# A minibinder on the strands and loops of Pectinatus HutD

The binder covered a surface of HutD from Pectinatus made of several strands and their adjoining loops, with nonpolar side chains lying among acidic ones. The design was a 67-residue minibinder, and the target sequence may represent a single domain. All structures and effects on binding described here came from computation, not from laboratory measurement.

Target sequence: MSAKIISAAECPVAEWGGGTTTQLYIWPHNSQYKDRSFKLRLSSATVTTNVSQFTELTGIDRILMSLDNVITLIHNGQETIKLMPFTAHFFDGADKTISYGCCTDFNVMLKHGAYKNAELFTDDSKNFVLETDCDYFIYVVAGKYKIVDGCKELTLCAGKLLHLDGHSASTVISTVESAKIVICKIEW

Starting binder: MKEVSVKLRAKFPDGGRLRVEQRYEGNRLTISVRVTLDELSPADLAVYRATRREAARRVERLREALS

Structure prediction before any mutation:
């Protein structure tokens, strides 16, 4: 199992007029958000204004989850979405999107056509099967998350992102202490 | 636990096919994309975007109807 722990507190932060965005992960690692040269970008934003407009990201699929508050999204002045906490919502990055309400969120950004499957969810399972050729990202929102991989134990606090990259064989991870987490699974 | 799923298919202007599935199982969102064309022109990408957007719209309507 190849595992990396990424601390949000050590990640790049961009300030914008309505909040801050922490870039938790970007791939390829030398790609950039501004020119949309990435295939995958994970971020968490703290939105401190009651109304904000998302950057339009042509060529990008987006999945958004609020980690605390209900927010309302209006896409292209036509579609209204009431987004409950810990509910994943897919939309096209090229949409003109207005967001109402303050929140802390989790964003998955994927280049169109670069992936076979993308999943975003919370999990309360005691056993977690890692499939071959998939990348898993586990973000700890609250509490202390403990897992074991046979003889190896990992403990992660809130604000940690665990990246488990693809394996040649399936691996089972046991959760021995659960927390509020968000799981993103990508199959390329 | 409620499950909603939308599967859409489209043909690209340059040939090949697109299959998109968007599914919720409880709070788990799954998006599956299959493309049988190696390179997508701007016209092919427009079909990709329209198909993905329509799948998302239908899933949301189904989730609201079942809530």

In the starting model, the binder's third strand paired with the target strand running from K116 to L120, placing binder L29 and I31 against target I63. The binder's second strand reached target A88 and F90. Its helix also lay against F90, with further contacts to target D61, I81, D92, D95 and H112.

## The second strand and the helix

The predicted effect of Q22R on binding was strongly negative. Q22, on the binder's second strand, had packed against target F90, whereas the arginine mutant could not be placed on the target with confidence. A longer, charged side chain may have been hard to accommodate beside this aromatic ring.

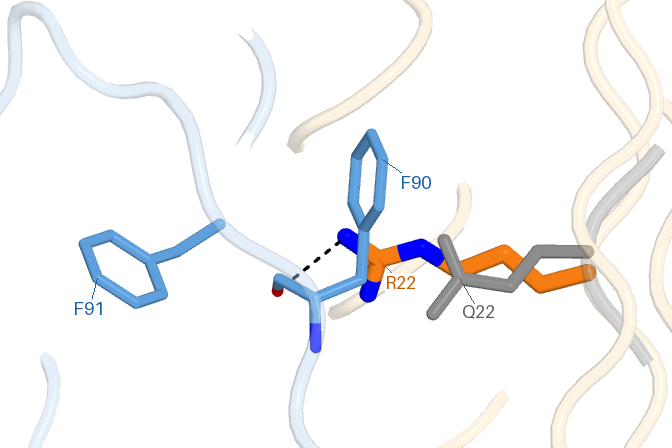
Q22R beside target F90 and F91, with the old side chain in gray, the new one in orange and target residues in blue. Dashes in these pictures mark polar contacts in a single prediction; the description keeps to bonds found in a majority of the models.

For the E60R mutant, the predicted strength of binding grew. In the binder's helix, E60 had rested on target I81. Arginine kept that contact, added packing against target H89 and formed a salt bridge with target E79. Reversing the charge probably turned an unfavorable pairing of acids into an attraction. E60R was carried forward in the best design so far.

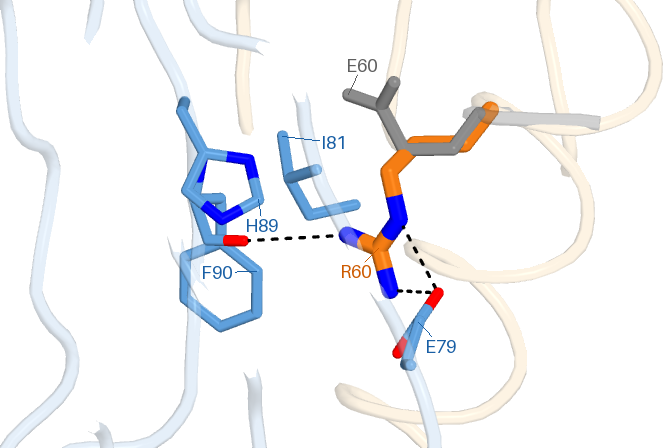
E60R with target E79, I81, H89 and F90.

## The paired strand and the flanks of the helix

The V33P mutant was set against the best design so far, and its modelled binding was about the same. V33, on the third strand, had packed on target Y115 and shared a backbone hydrogen bond with target K116. Proline, which has no backbone NH, lost the bond but kept the packing. Binder I31 gained contact with target A118, while binder Y48 stopped packing on target G113. The hydrogen bond appeared dispensable, but the mutation was not retained.

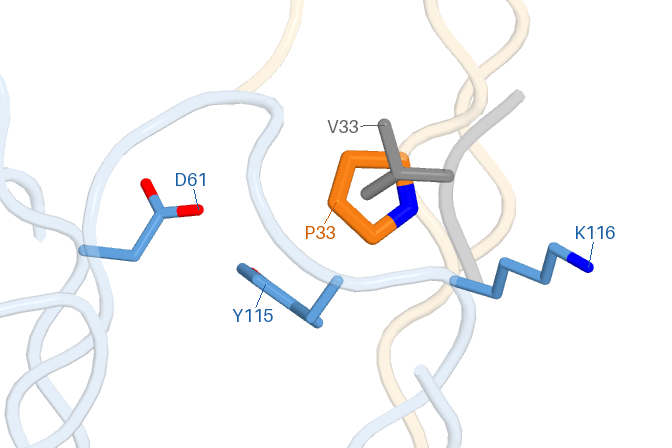
V33P with target D61, Y115 and K116.

The R63T mutant's affinity was estimated to be far lower than that of the best design so far. Binder R63, late in the helix, had only grazed target T87, yet threonine left no reliable model of the complex. So slight a contact did not explain the loss.

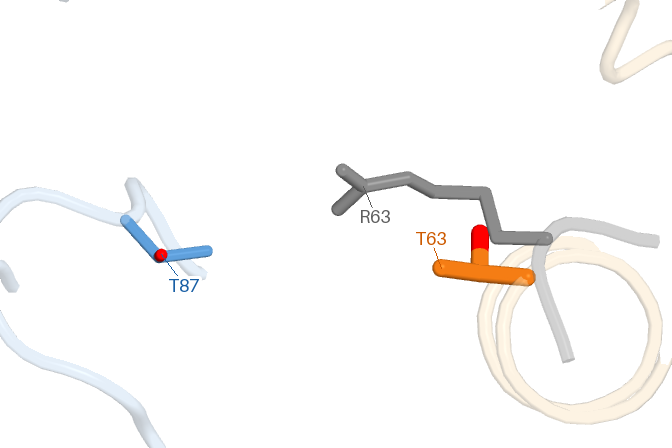
R63T near target T87, with the mutant laid onto the earlier design's pose.

Introducing R49F into the binder sharply lowered its predicted affinity. In the best design so far, this helix arginine packed against target D92 and formed a salt bridge with it. Phenylalanine lay against target H112 instead. Binder R52 gained a salt bridge with target D61, and binder I31 lost contact with target Y115. An uncharged ring was probably a poor substitute for arginine beside the acidic D92.

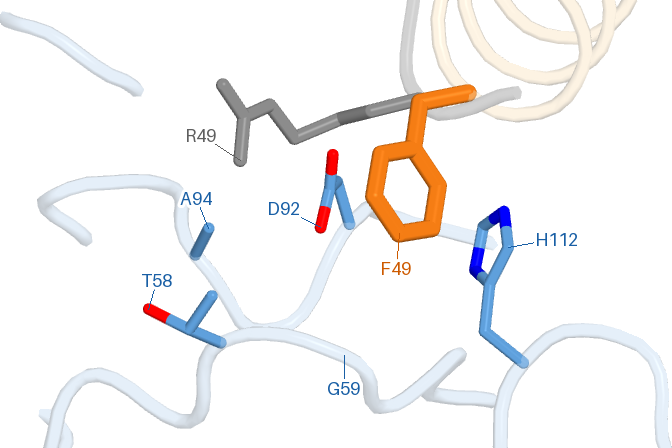
R49F with target T58, G59, D92, A94 and H112.

Between R63M and the best design so far, the predicted advantage in binding lay heavily with the latter. The faint contact of binder R63 with target T87 again gave way to an uncertain placement of the whole binder. Methionine is long and favors helices, so threonine's shortness and branching could not account for both results. Both mutations removed a positive charge, which may have mattered, although the contacts did not show how.

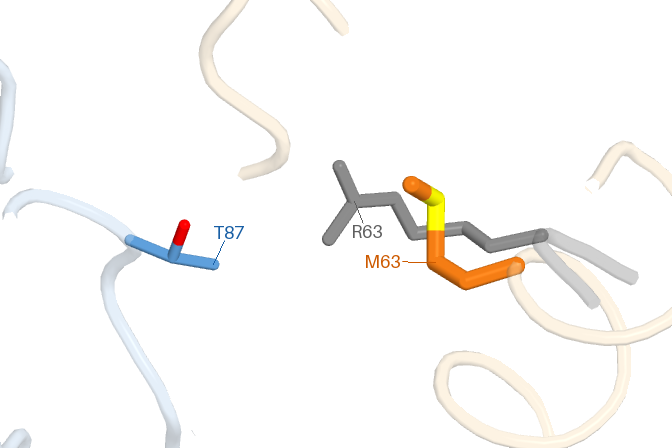
R63M near target T87, with the mutant laid onto the earlier design's pose.

## The binder's sheet

I31K had a large negative effect on computed binding. From the third strand, I31 had packed against target I63, F90 and Y115. Lysine kept only F90 among these, along with the backbone hydrogen bond to target A118. Nearby, binder Y24 switched its hydrogen bond from the backbone of target A88 to that of F90, and binder N27 engaged target T87. Binder L29 and R49 lost their packing on target A88 and D92, respectively. The likely cost was placing a charge in a nonpolar cluster that isoleucine had filled.

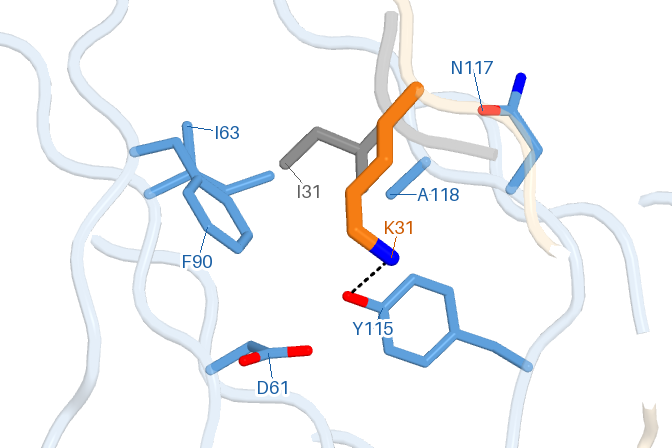
I31K with target D61, I63, F90, Y115, N117 and A118.

With V33F, the predicted strength of binding shrank greatly. Like valine, phenylalanine packed on target Y115 and kept the backbone bond to target K116. However, binder I31 lost its own contact with Y115, and new salt bridges from binder R52 to target D61 and D92 did not compensate. Since the compact proline had been tolerated, the bulky ring may have disturbed the neighboring packing.

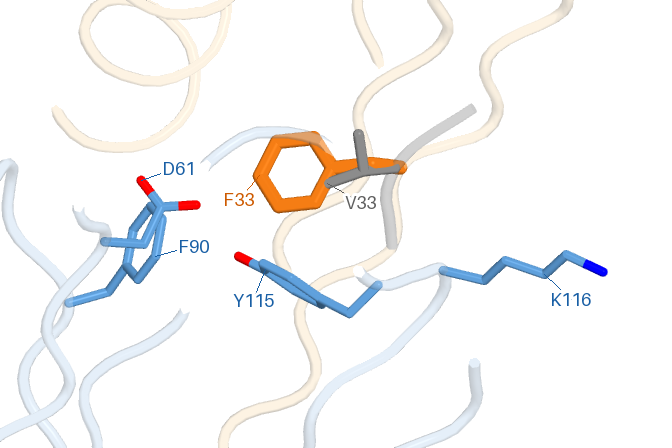
V33F with target D61, F90, Y115 and K116.

When the T30E mutant was compared with the best design so far, its modelled binding was far inferior. T30, in the paired strand, had lain against target E119, and the mutant yielded no trustworthy complex. Repulsion between the two glutamates was a plausible cause, as was the loss of a branched residue well suited to strands.

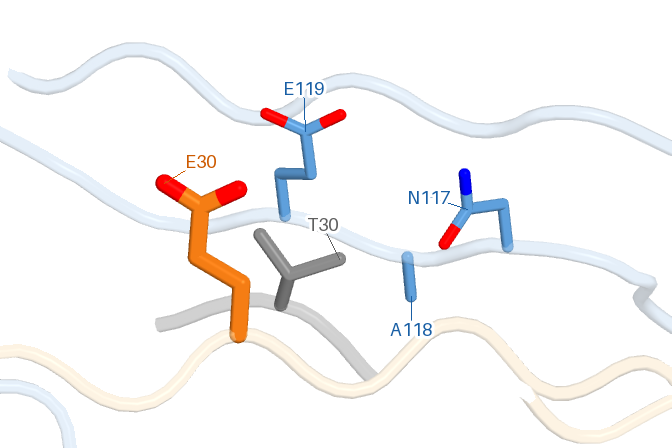
T30E with target N117, A118 and E119, the mutant laid onto the earlier design's pose.

Q22R, now combined with E60R, had an estimated affinity far below that of the best design so far. Glutamine had still packed on target F90, and arginine once more left the binding arrangement unresolved. The added salt bridge from the helix had evidently not made this strand position more tolerant.

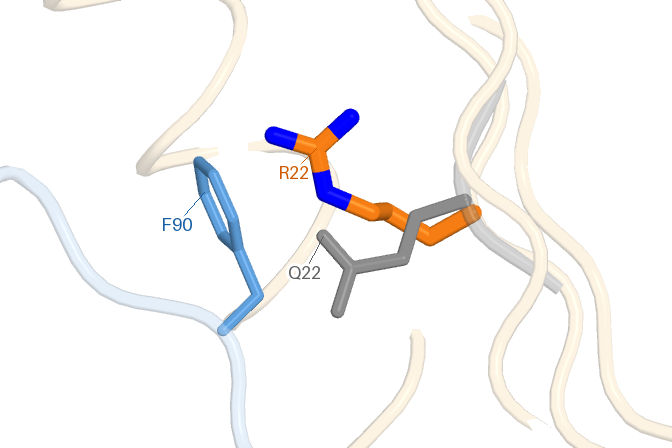
Q22R beside target F90.

## Along the helix

Introducing L45D raised the binder's predicted affinity. L45, early in the helix, had made only marginal contact with target H112, whereas aspartate formed a hydrogen bond with this loop histidine. Binder Y48 lost both its packing and its hydrogen bond with target G113. A defined polar contact apparently served this edge better than a little-used nonpolar side chain. L45D joined E60R in the best design so far.

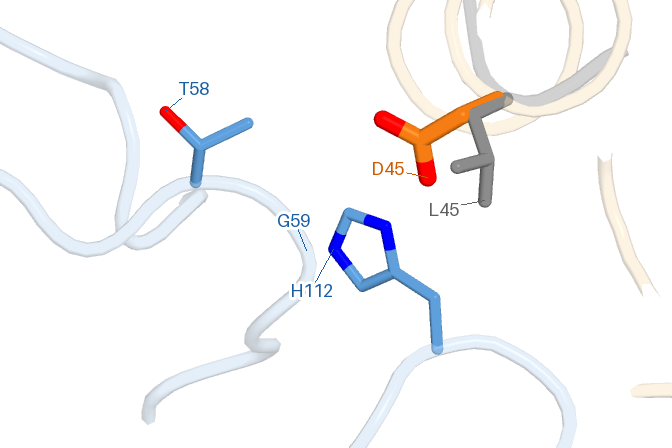
L45D with target T58, G59 and H112.

In the comparison of R57F with the best design so far, predicted binding favored the latter by a wide margin. Binder R57 had just brushed target E79. Phenylalanine packed on target F90 and F91, but with the binder in a different pose. The new aromatic contacts thus belonged to another arrangement and were not additions to the existing interface.

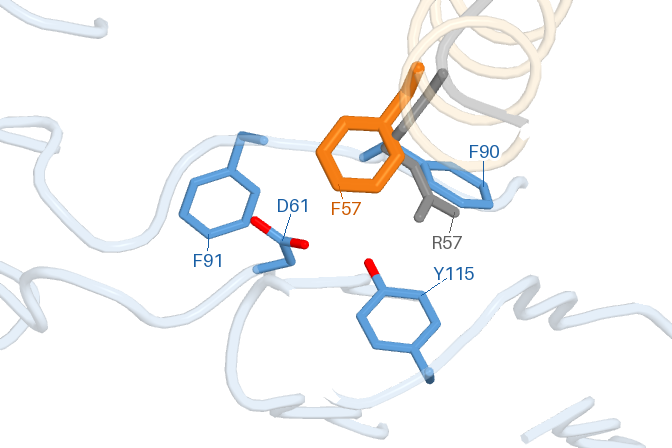
R57F with target D61, F90, F91 and Y115, the old binder laid onto the new pose.

The computed effect of R57Y on binding was also strongly negative. With tyrosine replacing the arginine that skirted target E79, no dependable pose emerged. Both mutations at this position exchanged a flexible positive side chain for a ring. That may have weakened attraction to the acidic surface, although the original contact was too slight to establish this.

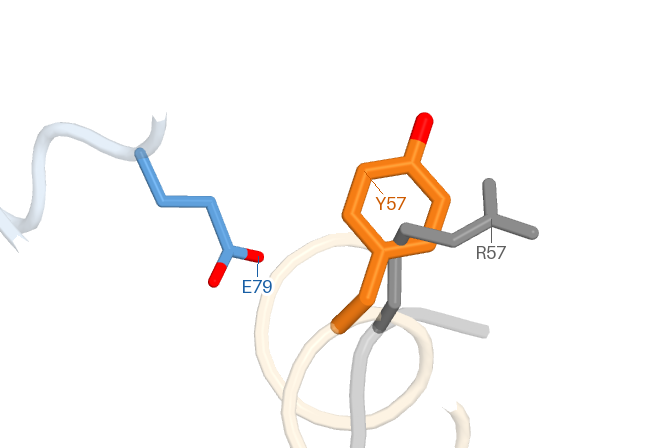
R57Y near target E79, with the mutant laid onto the earlier design's pose.

## The strand's end and the middle of the helix

For V33P, tested this time alongside L45D and E60R, the predicted strength of binding persisted. Proline again kept valine's packing on target Y115 and gave up the backbone bond to target K116. Binder V35 gained contact with target G113, and binder R52 formed a salt bridge with target D61. The result supported the earlier inference that this bond was expendable, and valine stayed.

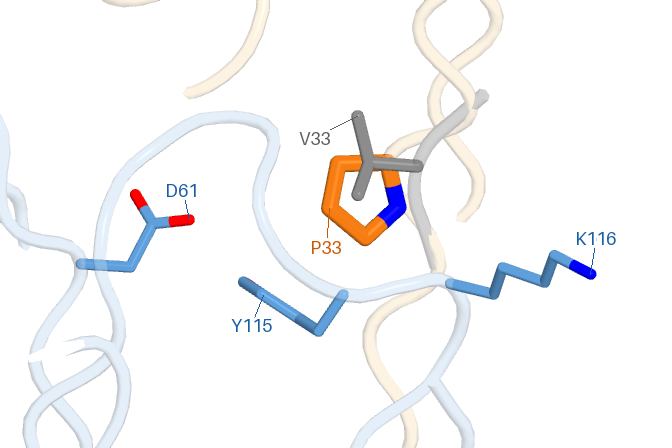
V33P with target D61, Y115 and K116.

Set against the best design so far, the A56F mutant was essentially indistinguishable in modelled binding. The helix alanine had packed on target F90, whereas phenylalanine reached target E79, I81 and H89 instead. Binder V33 also touched target G113, and binder R34 packed on target K116 and hydrogen-bonded to its backbone. The new contacts may only have offset the lost one, and the mutation was not carried forward.

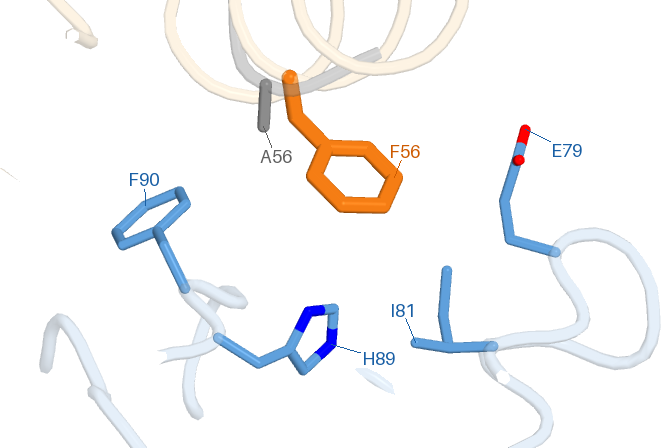
A56F with target E79, I81, H89 and F90.

The A56L mutant's affinity was estimated to be lower than that of the best design so far. Leucine packed on target F90 as alanine had, and binder V33 and R34 gained the same contacts as in A56F. Size alone could not explain the decline, because the larger phenylalanine had been tolerated. Leucine may have crowded F90 where the ring found room elsewhere, but the contacts left this open.

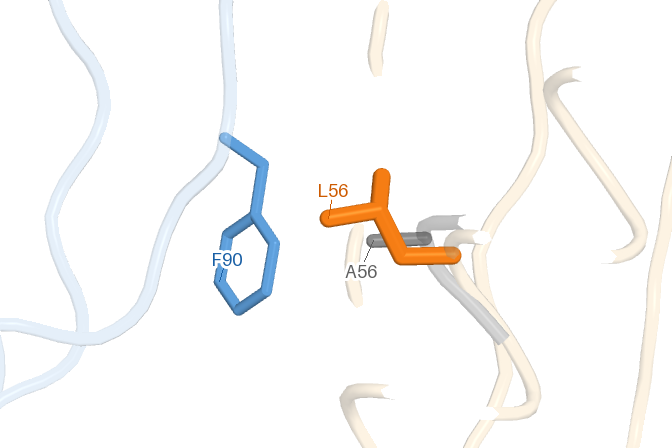
A56L beside target F90.

Introducing R53F greatly lowered the binder's predicted affinity. From the middle of the helix, R53 had formed salt bridges with target D92 and D95. Phenylalanine could form neither, and packed on target D61, F90 and F91 in an altered pose. The arginine had probably helped anchor the helix on this acidic patch.

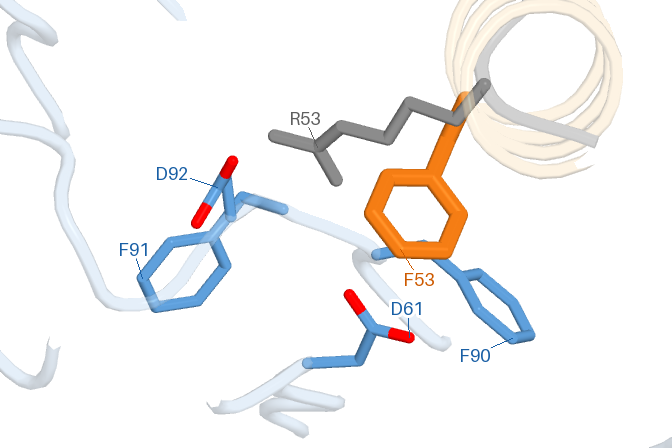
R53F with target D61, F90, F91 and D92, the old binder laid onto the new pose.

## The whole interface

The best design overall carried L45D and E60R. Its predicted binding was far better than that of the starting design, and its interface was modelled with confidence.

Final binder: MKEVSVKLRAKFPDGGRLRVEQRYEGNRLTISVRVTLDELSPADDAVYRATRREAARRVRRLREALS

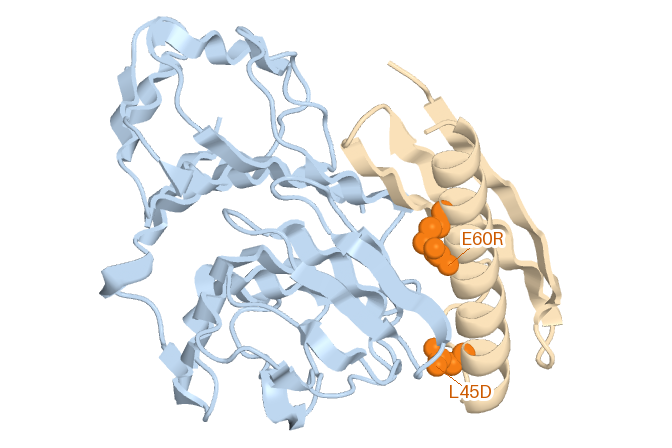
The final complex, with the target in pale blue, the binder in pale orange and the side chains that differ from the start as orange spheres.

The predictions favored a binder that paired a strand with target K116 to L120 and covered the nonpolar cluster of target I63, F90 and Y115. Binder L29 and I31 supplied aliphatic packing there, and position 33 accepted a compact valine or proline. Beside target F90, glutamine suited binder position 22 and alanine sufficed at 56. Along the helix, the models favored arginines at 49 and 53 facing target D92, arginine at 60 facing target E79, and aspartate at 45 to hydrogen-bond with target H112.

The predictions disfavored positive charge at binder positions 22 and 31, glutamate at 30 opposite target E119, phenylalanine at 33 and leucine at 56. They also argued against replacing the helix arginines at 49, 53, 57 and 63 with the uncharged residues tried, even where the arginine scarcely met the target.